Editing a nanobody against the Gnk2-homologous domain of kinase 31

The target is a Gnk2-homologous domain of putative cysteine-rich receptor-like protein kinase 31 from Arabidopsis thaliana. The site is mostly helical and mixes exposed aromatic side chains with charged and polar ones. All structures and outcomes here are computational predictions, and none was measured in an experiment.

Target sequence: LEPTHAVYNTMRFQGNLTAYTRTWDAFMNFMFTRVGQTRYLADISPRINQEPLSPDLIYALMQCIPGISSEDCETCLGKCVDDYQSCCNGFIGGVVNKPVCYFRWDGYKY

Starting nanobody, 123 residues: QVQLVESGGGLVQAGGSLRLSCAASGRTDSNYIMAWFRQAPGKEREFVAAVDWDGNTDYADSVKGRFTISRDNAKNTVFLQMNSLKPEDTAVYYCAAREVSRGGRQRPRKFYWGQGTQVTVSS

Predicted structure:
Amino acid sequence: LEPTHAVYNTMRFQGNLTAYTRTWDAFMNFMFTRVGQTRYLADISPRINQEPLSPDLIYALMQCIPGISSEDCETCLGKCVDDYQSCCNGFIGGVVNKPVCYFRWDGYKY
Amino acid sequence: QVQLVESGGGLVQAGGSLRLSCAASGRTDSNYIMAWFRQAPGKEREFVAAVDWDGNTDYADSVKGRFTISRDNAKNTVFLQMNSLKPEDTAVYYCAAREVSRGGRQRPRKFYWGQGTQVTVSS
């Protein structure tokens, strides 16, 4: 089986979780539209609550090893995102590492 | 199952504007992210802009502030307004659609691609 190494920040988003999830879903859709072409993508989500004074953003990095196909890269990263969403939705950050890809997100720039 | 037809390409001088259109037809009962990619000779196809069904947008850094993507869901059409064009914007521009899984969170799905429309920006 594919080894996975994942570490999650156990702090949950403290604001409106529905808004967080909606923002997360849109952000992931856009990242997956792009990442297959680049194999490396670091990006910043839309503002979660659309309040002007809140820095409620998601910072994310997606990366695949060199030499794999766009489809394999997207499949591996999709599994990373699925792992987080199925167990731990709402955690404000984490890393999911698989043999050919790497996914990291956080609530602040790194 | 989804067919995409681009139009609006052509020759324009640097600093000028063009508006590309992409009409989608066929199966329309799925949520699609509509996107524009471009490919210059000898280069890999690169992302330009995308818009989802709710109107959220995403842009490549090289076009932010100059290009605007929009969609008309009633007509299944996506547009790319290109302003302040530069010679480096010269490429074949492809419309693309990516189906997102129903009932679930995001999952990768195959792209549907148009045939492309040539944009040439002369100095």

Numbering runs sequentially along each chain, without an antibody scheme. At the start, the binder's CDR1 and CDR2 gather around target Phe30, while CDR3 lies across target Phe32 and reaches Glu74, Asp82 and Gln85. Each variant is made from the best design so far and compared with it.

The first variant, D52N, is far inferior by the score. Binder Asp52 in CDR2 packs against target Phe30, and with asparagine the model finds no reliable pose. The edit removes a charge while keeping nearly the same shape, and the old contact does not explain the loss.

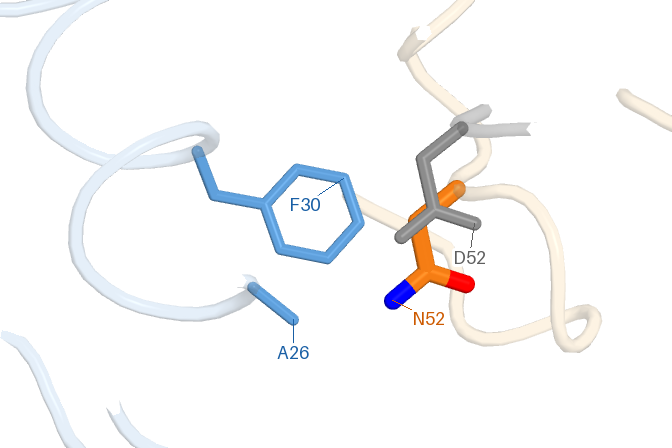
D52N near target Ala26 and Phe30, with the old side chain gray, the new one orange and target residues blue. In every panel, a dashed line is a polar contact in that particular model; the text follows the consensus of the predictions, so the two can differ.

R98I sharply reduces predicted binding. Binder Arg98 in CDR3 forms a salt bridge with target Glu74 and a hydrogen bond to the backbone of Phe32. Isoleucine can make neither, which may be why the complex becomes uncertain.

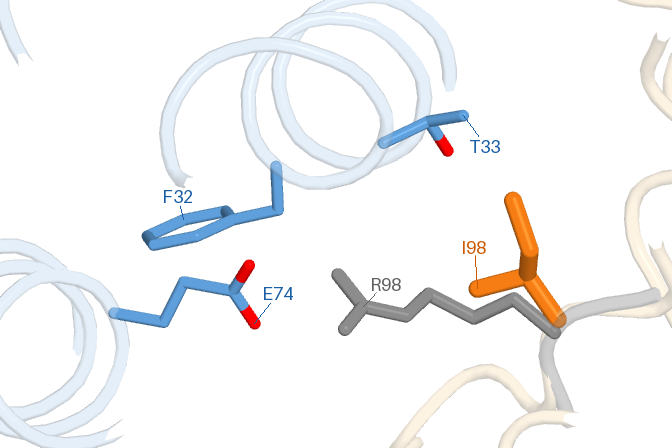
R98I laid onto the earlier pose, with target Phe32, Thr33 and Glu74.

With A50N+N56D+D58K, predicted binding is greatly reduced. All three CDR2 positions rest on target Phe30, and binder Asp58 also pairs with target Arg34, close to the like charge of Asp43. Lysine could repel Arg34, but with three edits and no dependable pose, the cause stays open.

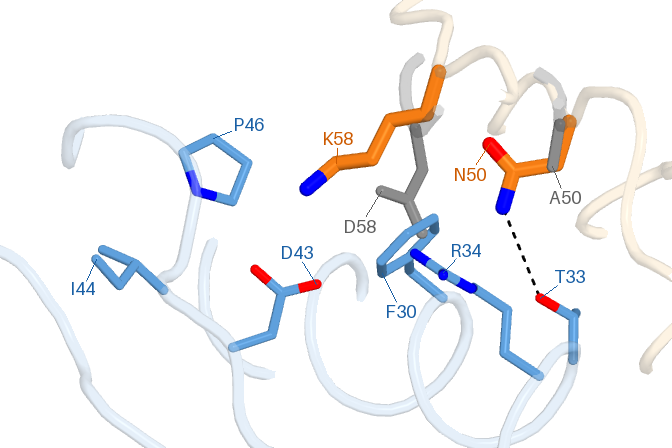
D58K and A50N among target Phe30, Thr33, Arg34 and Asp43.

A50S+R98L+P108T scores far below the starting design and cannot be placed with confidence. It puts hydroxyl groups where binder Ala50 meets target Phe30 and where binder Pro108 meets target Phe32 and Glu74. Losing the arginine again may be enough to account for the result.

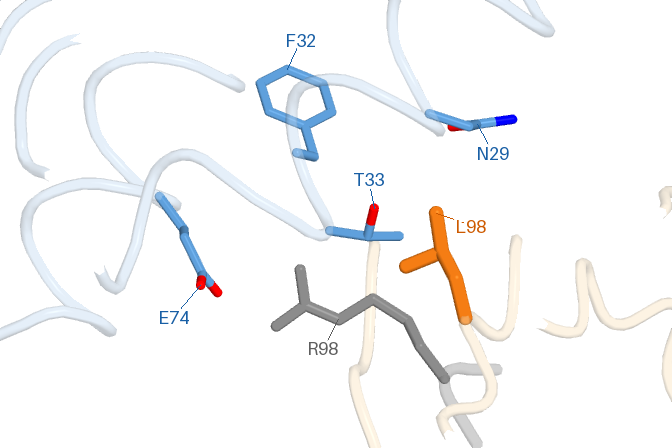
R98L beside target Asn29, Phe32, Thr33 and Glu74.

D58T alone brings a large drop in predicted binding, and the pose is unresolved. Threonine gives up the salt bridge to target Arg34 and sets a branched, polar side chain beside Phe30. Either change could matter.

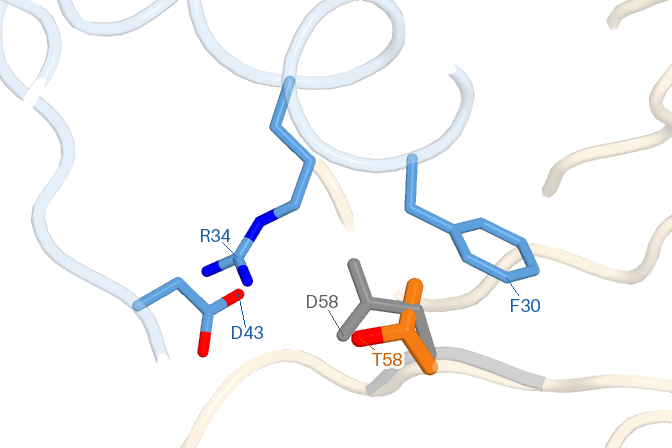
D58T laid onto the earlier pose, with target Phe30, Arg34 and Asp43.

I33F+A50I+Y59F is much inferior by the score. Binder Ile33 in CDR1 lies against target Asn29 and Phe30, while binder Tyr59 only grazes target Arg34. Enlarging both Ile33 and Ala50 may crowd the target's ring, though no credible pose shows this.

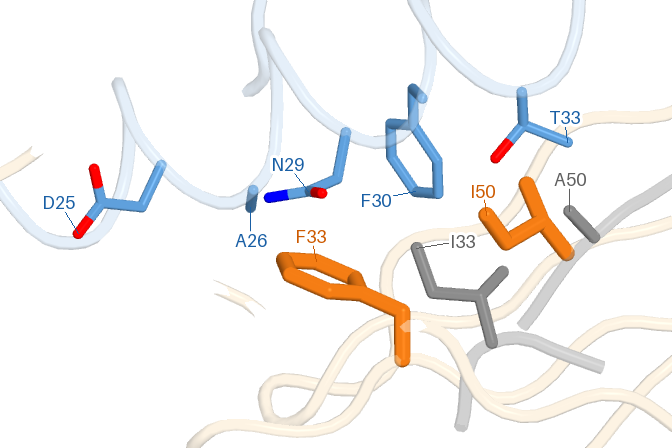
I33F and A50I near target Ala26, Asn29, Phe30 and Thr33.

Under R98Q, predicted binding falls steeply, with no settled pose. Glutamine can donate hydrogen bonds, but it is shorter than arginine and has no charge to pair with target Glu74. Polarity alone seems insufficient here.

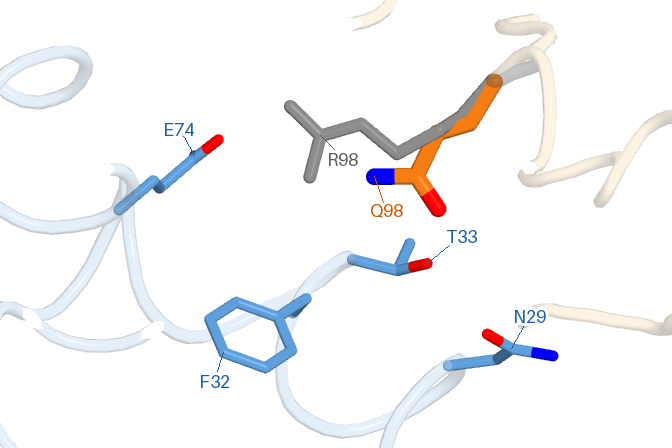
R98Q laid onto the earlier pose, with target Asn29, Phe32, Thr33 and Glu74.

D52N+Y59N+F111L ranks as far inferior. Besides repeating the first edit, it removes two binder rings: Tyr59 at the edge of the site and Phe111, which sits on target Thr33. The placement is unreliable, and since D52N already scores poorly alone, little is learned about the rings.

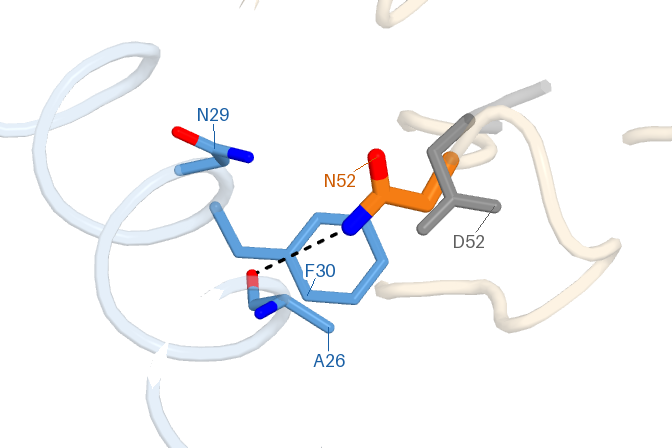
D52N beside target Ala26, Asn29 and Phe30.

R98K+R105S strongly reduces predicted binding and leaves the pose in doubt. Lysine keeps the charge but lacks arginine's flat, multiply hydrogen-bonding tip. Serine is too short to replace binder Arg105 in CDR3, which bridges to target Asp25 and hydrogen-bonds to Gln85 and Asn89. The two effects cannot be separated.

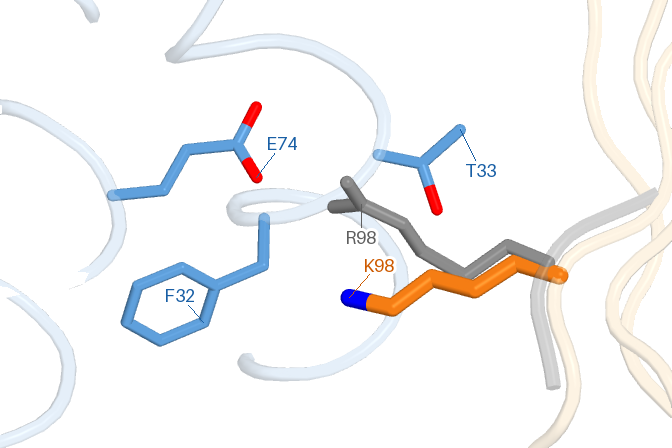
R98K laid onto the earlier pose, with target Phe32, Thr33 and Glu74.

R107K leaves predicted binding essentially unchanged and is not kept. The salt bridge from this CDR3 position to target Asp82 disappears, and lysine finds no lasting partner, while binder Arg98 gains packing on target Phe32 and Thr33. That bridge appears dispensable.

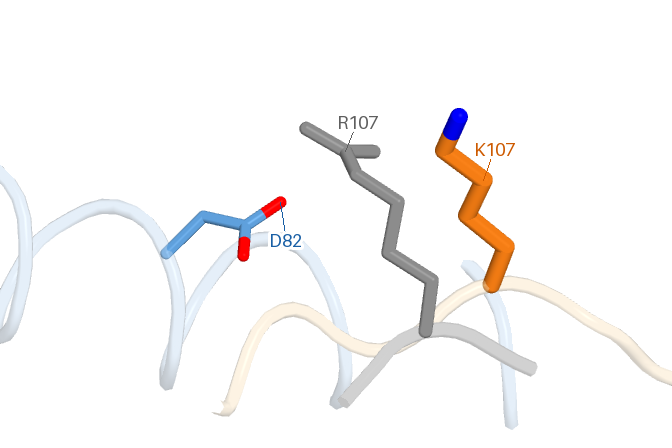
R107K with target Asp82.

For T57A+D58E+V100L, predicted binding is much reduced. Binder Thr57 and Val100 only brush target Phe30 and Asn29, respectively. Glutamate keeps the charge at position 58 but adds a carbon, which might fit poorly beside target Phe30 and Arg34. No trustworthy pose is available to check this.

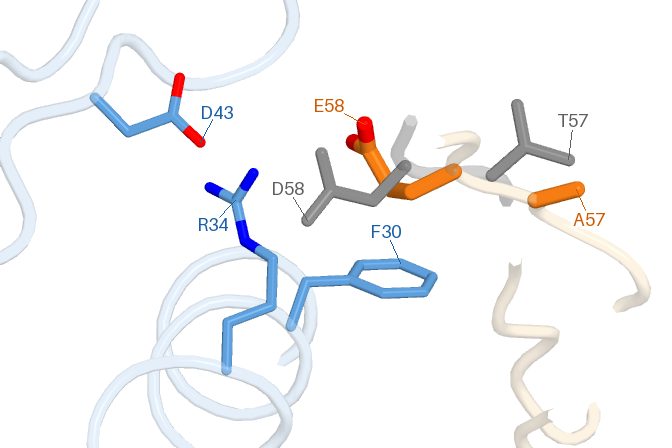
D58E and T57A near target Phe30, Arg34 and Asp43.

D52N+N56L+Q106W improves predicted binding and becomes the best design so far. Binder Asn52 and Leu56 both stay on target Phe30. Where binder Gln106 in CDR3 packed only on target Phe32, tryptophan spreads across Met28, Asn29, Phe32, Gly78, Val81 and Asp82, with a backbone hydrogen bond to Asp82 and another hydrogen bond to Gln85. Binder Arg98 shifts its hydrogen bond to target Asn29, and the bridge from binder Arg107 is lost. A broad ring plausibly suits this partly nonpolar surface between helices, but no edit is isolated. D52N, costly on its own, is evidently tolerated in this company.

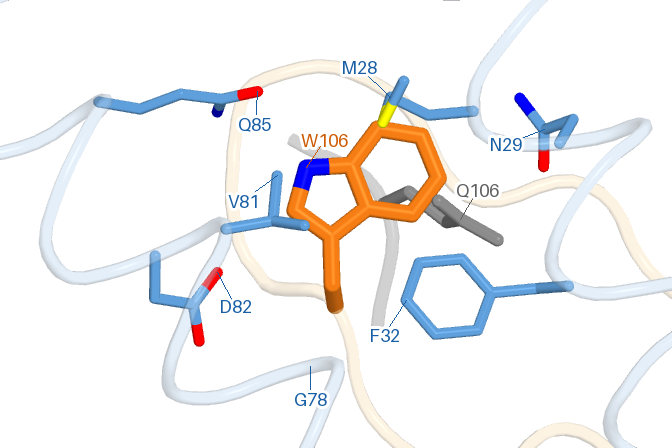
Q106W among target Met28, Asn29, Phe32, Gly78, Val81, Asp82 and Gln85.

D58A is superior by the score and is carried forward. Alanine keeps the contact with target Phe30 but loses the salt bridge to Arg34. Binder Leu56 gains packing on target Arg22 and Pro46, while binder Phe111 and Trp113 leave target Gln37. A small side chain may let CDR2 settle more closely, so the bridge is not essential here. The threonine, lysine and glutamate variants came from the starting design, so background may matter as well as size.

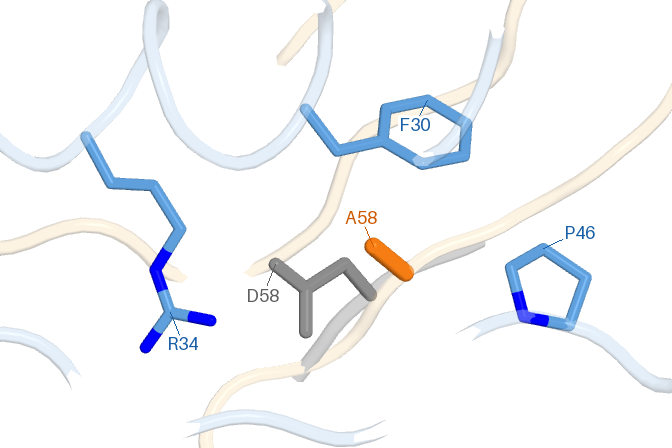
D58A with target Phe30, Arg34 and Pro46.

Predicted binding is heavily reduced by L56N+R98W, and no convincing pose remains. Asparagine replaces a leucine that covers target Arg22, Ala26, Phe30 and Pro46. Tryptophan replaces the arginine that hydrogen-bonds to target Asn29 and lies on Phe32 and Thr33. Both edits could contribute.

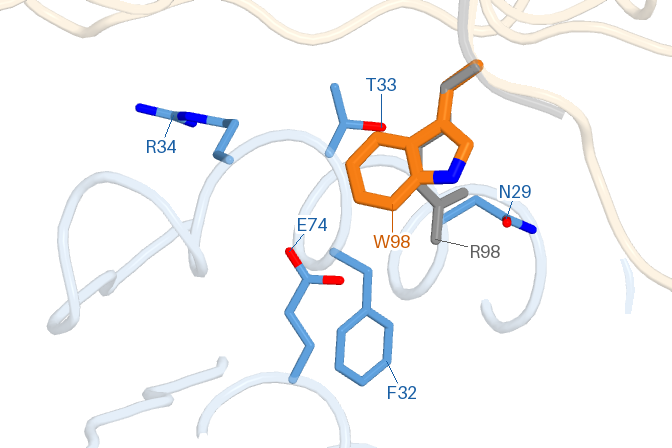
R98W laid onto the earlier pose, with target Asn29, Phe32, Thr33, Arg34 and Glu74.

I33S+A50G+D54T is far inferior to the best design so far, and its placement is uncertain. The first two edits strip nonpolar surface from around target Phe30. The third removes the salt bridge between binder Asp54 in CDR2 and target Arg22. Lost packing is a plausible cause, though not an isolated one.

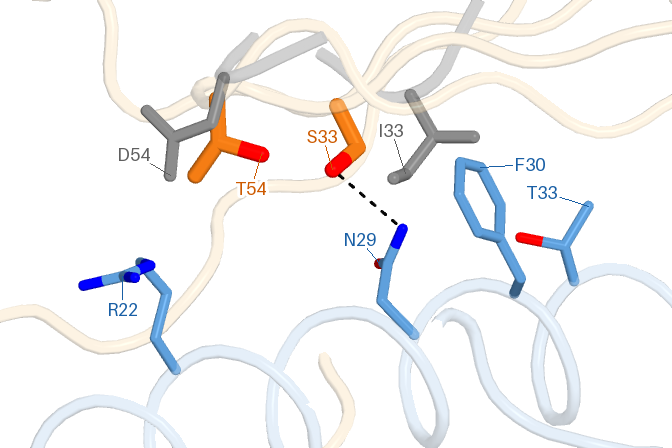
I33S and D54T near target Arg22, Asn29, Phe30 and Thr33.

With I33L+D54E, predicted binding is improved, and both edits are kept. Binder Leu33 holds on to target Asn29 and Phe30 and adds Thr33. Binder Glu54 packs against target Arg22 without the former salt bridge or backbone hydrogen bond. Elsewhere, binder Glu44 gains a hydrogen bond to target Gln37 and binder Arg105 a backbone one to target Asp82, while binder Arg98 loses its bond to target Asn29. Leucine's shape may fit the helix better, but the credit belongs to the pair.

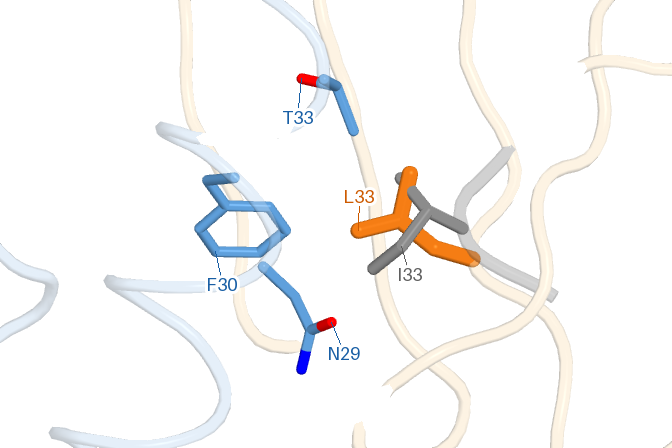
I33L against target Asn29, Phe30 and Thr33.

W106L reduces predicted binding by a wide margin. Leucine reaches only target Asn29 and Phe32, giving up the tryptophan's packing on Asp25, Met28, Gly78, Val81 and Asp82 and its hydrogen bonds to Asp82 and Gln85. This single edit suggests that the position needs the ring's breadth as well as nonpolar character.

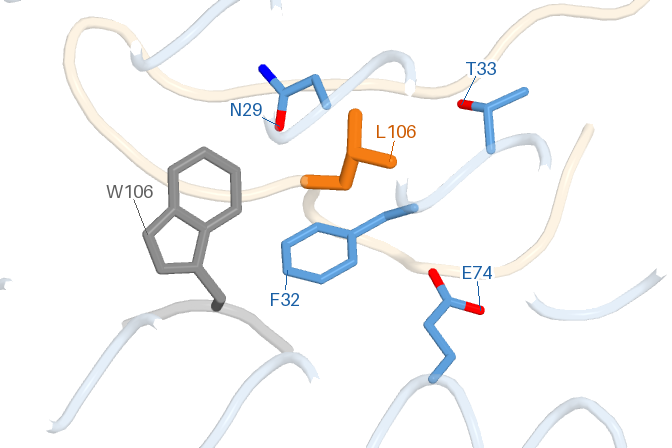
W106L with the old binder laid onto the new pose, beside target Asn29, Phe32, Thr33 and Glu74.

The best design overall carries I33L+D52N+D54E+N56L+D58A+Q106W. It is far superior to the start by the score, and its interface is predicted with confidence.

Final sequence: QVQLVESGGGLVQAGGSLRLSCAASGRTDSNYLMAWFRQAPGKEREFVAAVNWEGLTAYADSVKGRFTISRDNAKNTVFLQMNSLKPEDTAVYYCAAREVSRGGRWRPRKFYWGQGTQVTVSS

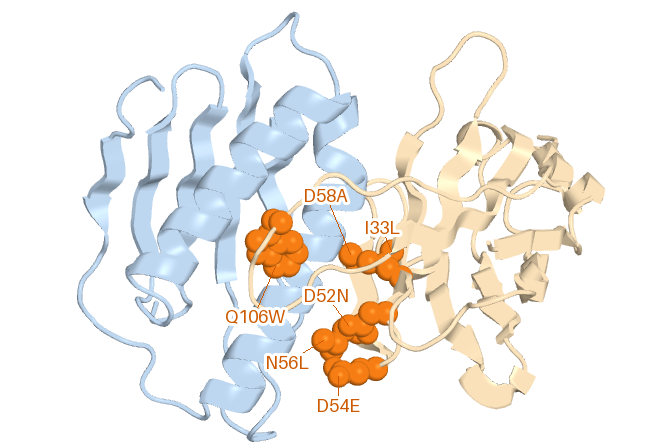
The final complex, with the target pale blue, the binder pale orange and side chains that differ from the start as orange spheres.

The predictions favor a binder that covers both target Phe30 and Phe32. On the Phe32 side, they favor tryptophan at binder position 106, spanning the helices, and arginine at 98, lying along target Phe32 and Thr33 and pairing with Glu74. Around Phe30, they favor aliphatic side chains of moderate size at binder positions 33 and 56 and alanine at 50 and 58, with Asn52 and Glu54 accepted alongside their partner edits. Binder Pro108, Phe111 and framework contacts to target Arg34, Gln37 and Asp43 complete the modelled interface, though none is tested alone.

The predictions argue against replacing binder Arg98 or shrinking Trp106 and, less firmly, against enlarging or stripping down positions 33 and 50 together. The salt bridges to target Arg22 and Asp82, and that from position 58 to Arg34, can be given up in designs that score as well or better. Edits at binder positions 52 and 58 are best judged in the background where they will be used.